# Reading a nanobody interface through its mutations

The target is a CARD domain-containing protein from Branchiostoma, and the binder is a 123-residue nanobody (VHH). At the start, the modelled nanobody has no well-defined position on the target. All structures and binding outcomes here are predicted from modelled complexes, not measured.

Target sequence: MSNQRTQNRVRSTTAPGGIPWDKEFLRKYRVELRDGMTPITLKLVLDKLMAFKVLTDEEEDLILNDGKTRKDKIRNLLDILPSKGQGAIARFKTALAQVDEPSSQLVKNLDAMEAETSLR

Starting design: QVQLQESGGGLVQAGGSLRLSCAASERVEWFLAVGWFRQAPGREREFLAQINVERDSTYYAESVKDRTTISRDNAKNTVYLEMNNLNADDTGIYFCAASFEPNLLRPGTELYWGQGTQVTVSS

In silico complex, binder last:
Amino acid sequence: MSNQRTQNRVRSTTAPGGIPWDKEFLRKYRVELRDGMTPITLKLVLDKLMAFKVLTDEEEDLILNDGKTRKDKIRNLLDILPSKGQGAIARFKTALAQVDEPSSQLVKNLDAMEAETSLR
Amino acid sequence: QVQLQESGGGLVQAGGSLRLSCAASERVEWFLAVGWFRQAPGREREFLAQINVERDSTYYAESVKDRTTISRDNAKNTVYLEMNNLNADDTGIYFCAASFEPNLLRPGTELYWGQGTQVTVSS
């Protein structure tokens, strides 16, 4: 725990400690996200998003039942998230980072790709 | 856009207590950290308390931890700060803060701030 009572001030900054995901990030890395999520990963992510009330029952049903393939289902998910706002996208990133090792690695890889691109 | 709005400030007698509320435009449970800071006149903003939302754990500045409680109510989409045994050094503007990263105190973390609510402690 902190020993720096009045010294732990947070300054206003745009320099992130990690790569914040937003709707532009999801558009930019749509193919990598679509191709990198397995069927098991998708189900586990959806379970977490439902638990945090990011998705309604109707939205989960649309994602799972109107898409014929895993990639279609992921496309449906990626189409819905931006309309839900920045917090929903943050919960998606967190869920994806937590559900299994391949997905955690996918998140790390995409963050690394975005960090390298942003330096240009 | 993320918006935070504090309420519950005002004039408080020394030895008294405060209870502040912060209403959020995003669901509170979608943030990874939420917390409170304050700014005394002529001073820089200082950290008071935060909740790590994922772990559902709290962390307090050492100077106030024995008299301060942070909490949240997900159903009301609100974060609270209670502080007891107030003194003149507690006078200042109190700010709610939130982040999509799990620690408000990490340098470089993007924070969303409320507008602040004034607390004035009189003897």

Numbering runs sequentially along each chain, without an antibody scheme. Mutations are always in the binder.

## Step 1: F100Y/E101D

Both residues lie in CDR3, and neither has assignable contacts in the starting design.

Predicted affinity increases, and the pair is kept. Y100 rests against the target's helical Q86, G87 and A90, while D101 grazes target P20. A flat ring suits a surface of small residues, but phenylalanine has one too, so the gain may come from the added hydroxyl, the shorter acid or both.

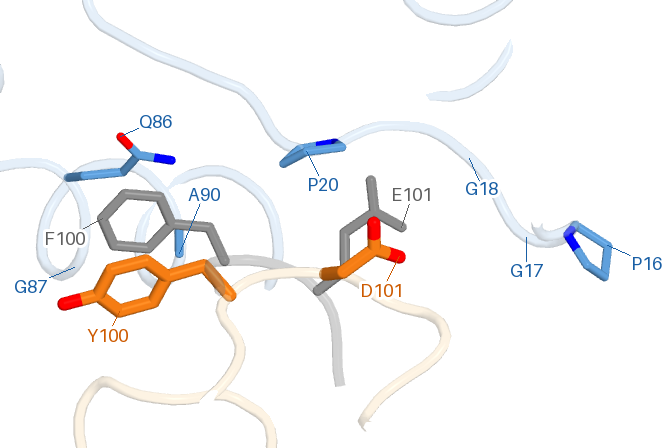
F100Y/E101D near target P20, Q86, G87 and A90, with old side chains gray, new ones orange and target residues blue. Only one of the repeated predictions is pictured each time, with dashes for its possible hydrogen bonds; the text follows the consensus of the predictions, so the two can differ.

## Step 2: E29F/V53Y/Y100R

E29 in CDR1 makes a backbone hydrogen bond to target R91, which V53 in CDR2 brushes. Y100 covers target Q86, G87 and A90.

The variant ranks far worse than the best design so far and is dropped. It has no reliable placement. Losing the ring at 100 or adding bulk around target R91 could each be responsible.

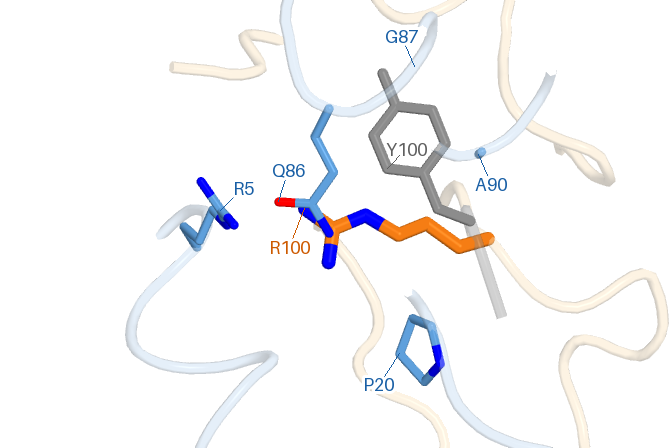
Y100R laid onto the earlier pose, near target Q86, G87 and A90.

## Step 3: R27P/D101Q

R27 in CDR1 lies against target K53 despite their like charges. D101 only grazes target P20.

The pair is expected to hurt greatly and is discarded, with no defined pose remaining. Proline may distort CDR1, or the charge at 101 may matter more than its slight contact suggests.

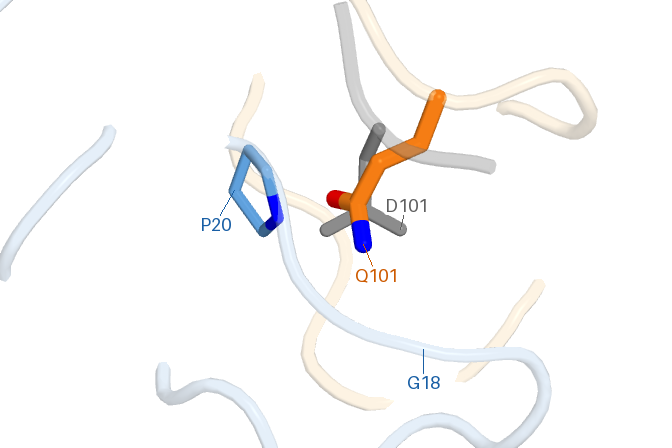
D101Q overlaid on the earlier pose, beside target G18 and P20.

## Step 4: Y100A/P102M/Y112K

All three are in CDR3. Y100 sits on the target helix, P102 skims target G17, G18 and K93, and Y112 leans on target R5 and N8.

Predicted affinity decreases sharply, so none is kept. The binder no longer settles in place, plausibly because removing two aromatic rings sacrifices too much packing surface.

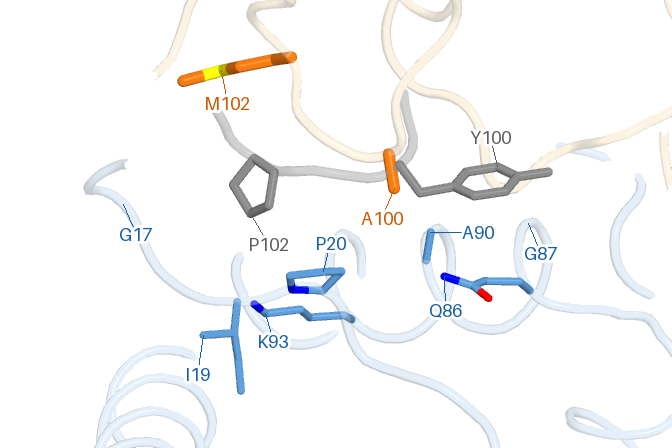
Y100A/P102M on the earlier pose, with target G17, Q86, G87, A90 and K93.

## Step 5: L32K/R55E/P102G

L32 in CDR1 lightly touches target R91 and T94. R55 in CDR2 has no lasting contact, and P102 skims target G17, G18 and K93.

These mutations are predicted to stabilize the complex and give the new best design so far. K32 packs against target T94, while E55 and G102 make no persistent contact. The pose shifts, bringing binder E54 onto target R91, binder R106 onto target P16, and binder Y112 into a hydrogen bond with target Q86. The benefit may come from this repositioning, which cannot be assigned to one mutation.

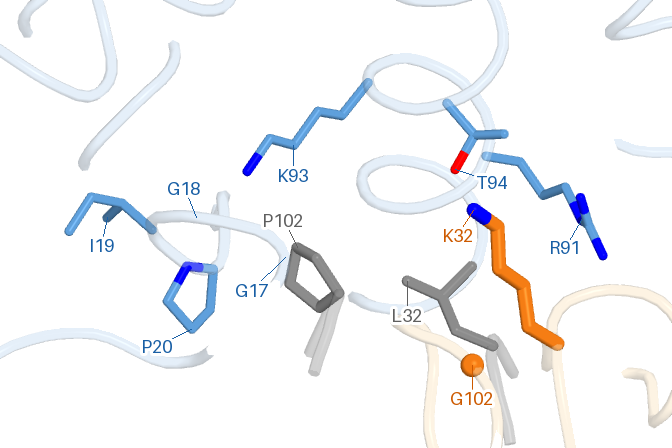
L32K/P102G with target G17, G18, R91, K93 and T94.

## Step 6: K32L/S99T/Y100F

K32 rests on target T94, S99 in CDR3 has no regular partner, and Y100 covers target Q86, G87 and A90.

The variant is expected to be a weaker binder and is set aside. F100 retains those contacts, but L32 only brushes target R91 and T94. In the shifted pose, binder W30 gains a backbone hydrogen bond to target R91. Poorer packing at 32 or the missing hydroxyl at 100 may outweigh that bond.

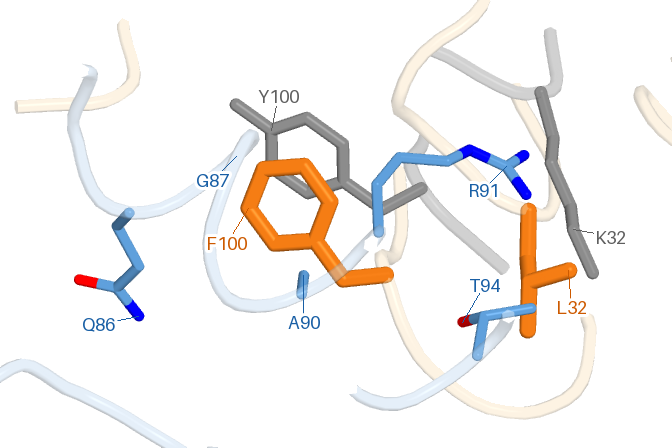
Y100F/K32L beside target Q86, G87, A90, R91 and T94.

## Step 7: K32N/Y100N/T109L

K32 and Y100 pack against the target helix, while T109 in CDR3 just reaches target P16.

The combination ranks much worse and is rejected. Its placement is uncertain. Asparagine offers neither lysine's reach nor tyrosine's flat face, and this is another loss of pose in a variant lacking a ring at 100.

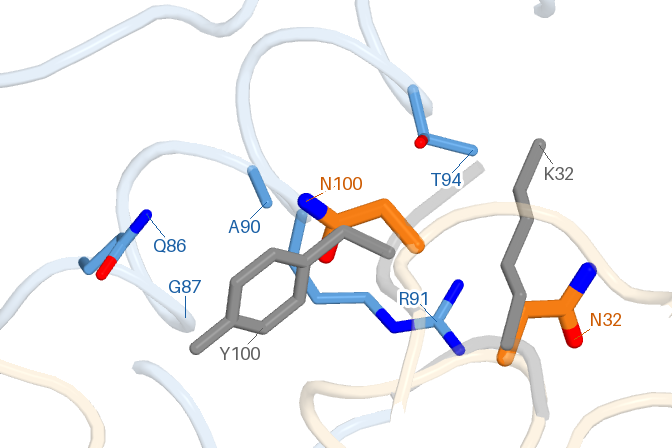
Y100N/K32N superimposed on the earlier pose, near target Q86, G87, A90 and T94.

## Step 8: V53I/N103D/G108R

V53 brushes target R91. In CDR3, N103 has no steady partner, and G108 grazes target A15 and P16.

Predicted affinity increases, and all three carry forward. I53 and D103 engage the target no more than their predecessors, but R108 forms a backbone-to-backbone hydrogen bond with target G18. As the pose shifts, binder T109 packs on target G18 and P20, and binder E110 on target A15. Binder R106 leaves target P16, and binder Y112 loses its bond to target Q86. A closer fit between CDR3 and the target loop probably compensates.

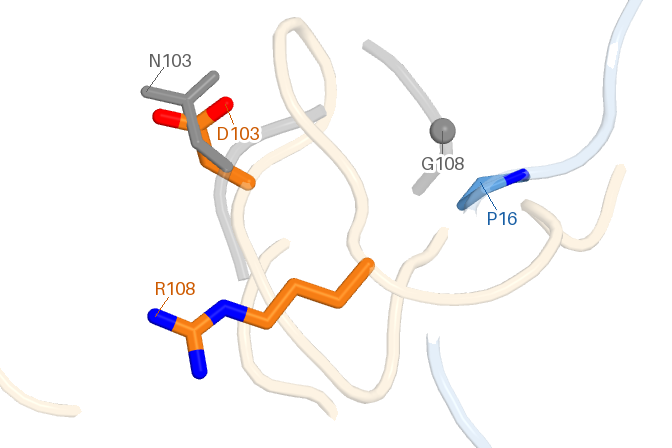
G108R/N103D near target P16, with the old binder laid onto the new pose.

## Step 9: E26N/W30H/Y112T

In CDR1, E26 hydrogen-bonds to the backbone of target Q86 and G87. W30 bonds to the backbone of target F52 and nestles among target K53, V54, G87, A88 and R91. Y112 now barely reaches target Q86.

The set is predicted to destabilize the complex severely and is dropped. No clear pose survives. Histidine probably cannot fill tryptophan's space, and asparagine may be a poorer partner than glutamate for the target backbone.

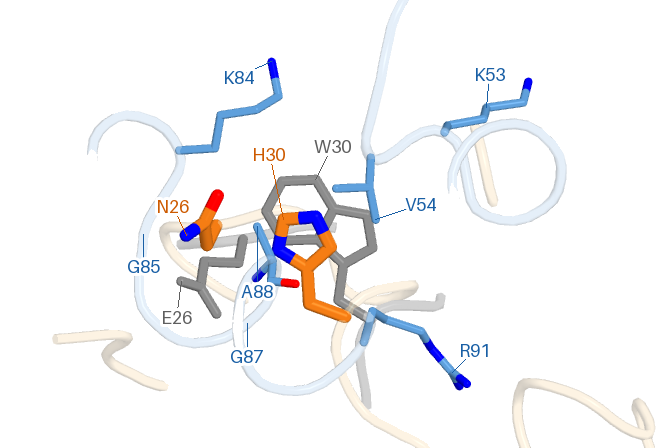
W30H/E26N on the earlier pose, among target K53, V54, G87, A88 and R91.

## Step 10: W30Y/I53V/R108G

W30 sits between the target's K53 loop and R91 helix, I53 brushes target R91, and R108 bonds to target G18.

A much weaker binder is expected, and the best design so far stands. The variant has no dependable pose. Tyrosine may not reproduce tryptophan's shape and hydrogen bonding, although the two reversions could also contribute.

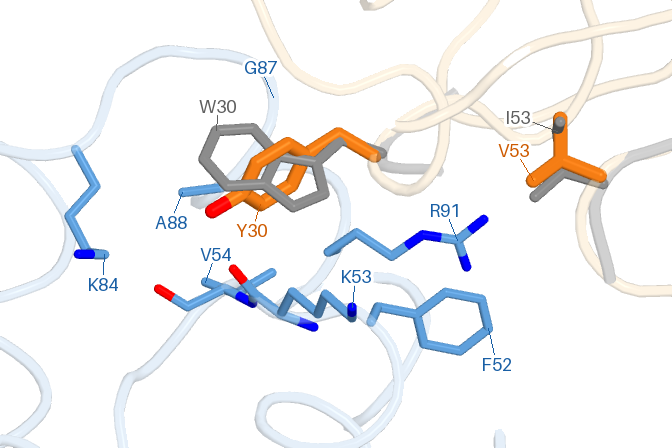
W30Y/I53V placed on the earlier pose, with target F52, K53, V54 and R91.

## Step 11: S99T

S99 makes no sustained contact with the target.

Predicted affinity is essentially unchanged, and serine stays. T99 also finds no partner, though the pose shifts and binder E110 leaves target A15. The extra methyl group seems tolerated, which points to the other mutations as the likelier cause in step 6.

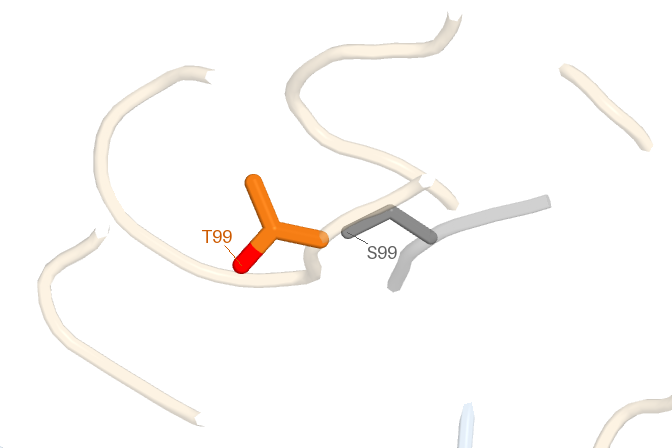
S99T, with no target residue close enough to be drawn.

## Step 12: W30Q/D101Q/E110R

W30 bridges the target's loop and helix, D101 now grazes target K93, and E110 in CDR3 rests on target A15 and P16.

This variant ranks far worse and is discarded. It cannot be placed reliably. Glutamine lacks tryptophan's broad surface, and the other mutations make CDR3 more positive against a site rich in basic residues. Either could explain the loss.

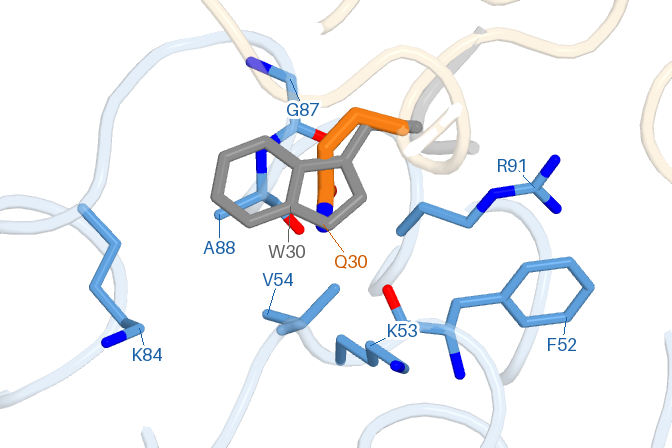
W30Q overlaid on the earlier pose, amid target F52, K53, V54 and R91.

## Step 13: R27Y

R27 packs against target K53, placing two positive charges close together.

The mutation is expected to hurt badly, so arginine stays. This single change leaves no defined pose, even though it removes an apparent repulsion. The contacts do not explain why, but arginine may help shape CDR1.

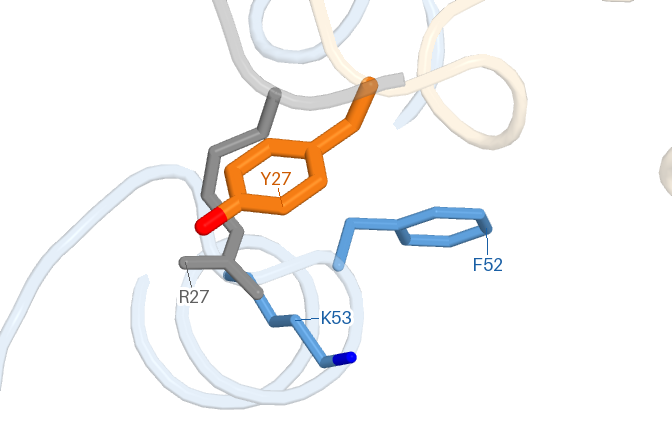
R27Y beside target F52 and K53.

## Step 14: E54D

Binder E54 in CDR2 packs against target R91, forms a salt bridge with it and hydrogen-bonds to target Q98.

Predicted affinity increases, and D54 is kept. The salt bridge persists, while the packing, the bond to target Q98 and binder E110's contact with target A15 disappear. The shorter acid may hold the bridge with less flexibility to give up, but the contacts alone do not account for the gain.

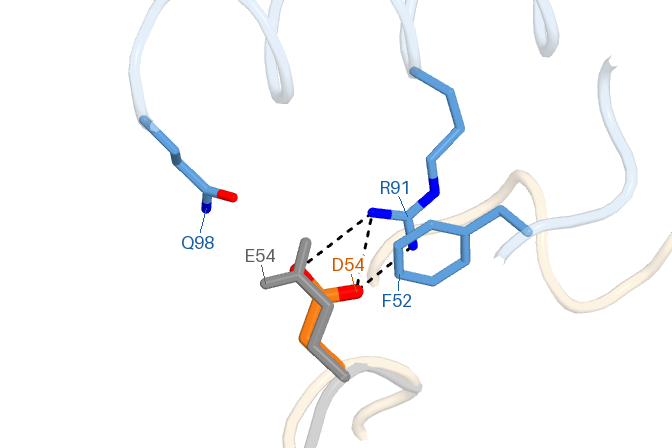
E54D with target F52, R91 and Q98, the old binder laid onto the new pose.

## Step 15: R108G

The backbone of R108 hydrogen-bonds to the backbone of target G18.

Glycine is predicted to destabilize the complex greatly and is not adopted. G108 merely skims target S12 and T14. In the shifted pose, binder T109 leaves target G18 and P20, and binder W30 leaves target K53. Glycine can make the same backbone bond in principle, so its flexibility probably loosens the loop shape that presents it.

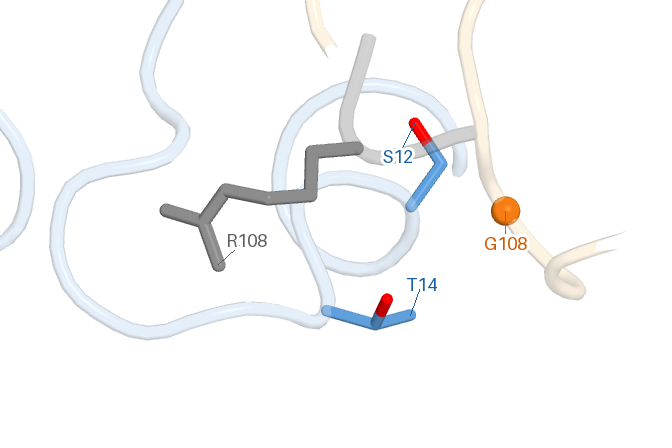
R108G near target S12 and T14, with the old binder laid onto the new pose.

## Step 16: D54E/Y100F/R108G

D54 pairs with target R91, Y100 lies on the target helix, and R108 bonds to target G18.

The variant ranks far worse and is dropped. E54 and F100 preserve their predecessors' contacts, but G108 only grazes target S12, T13 and A15, and binder T109 again leaves target G18 and P20. The shifted pose adds packing of binder E26 on target Q86 and a salt bridge from binder E110 to target R11. These apparently cannot offset glycine at 108 and glutamate at 54, each already disfavored in a single-mutation comparison.

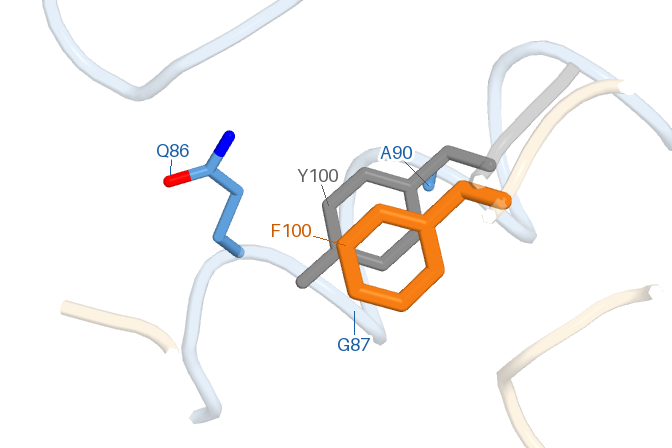
Y100F against target Q86, G87 and A90.

## What this target wants

The best design overall comes from step 14 and carries L32K/V53I/E54D/R55E/F100Y/E101D/P102G/N103D/G108R. It ranks far better than the start and has a confidently predicted interface.

Final design: QVQLQESGGGLVQAGGSLRLSCAASERVEWFKAVGWFRQAPGREREFLAQINIDEDSTYYAESVKDRTTISRDNAKNTVYLEMNNLNADDTGIYFCAASYDGDLLRPRTELYWGQGTQVTVSS

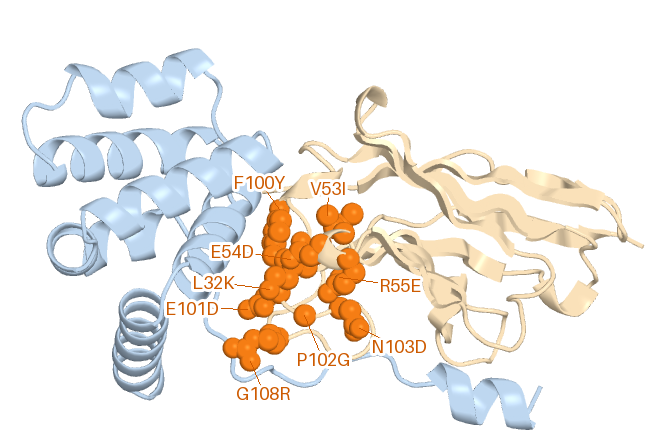
The whole final complex, with the target pale blue, the binder pale orange and side chains that differ from the start as orange spheres.

In CDR1, the predictions favor tryptophan at 30, wedged between the target's K53 loop and R91 helix, and arginine at 27 despite nearby target K53. Acidic E26 bonds to the backbone of target Q86 and G87, E29 and F31 make backbone bonds to target R91, and long-chained K32 packs on target T94. In CDR2, they favor a short acid at 54 opposite target R91.

In CDR3, they favor an aromatic ring at 100, probably tyrosine, over target Q86, G87 and A90. They also favor arginine at 108, whose backbone meets target G18 while compact T109 packs on target G18 and P20.

The clearest things to avoid are glycine at 108 and tyrosine at 27, each predicted to be very costly alone. Replacing W30, removing the ring at 100 and neutralizing D101 also look unfavorable, although those changes appear only in combination with others.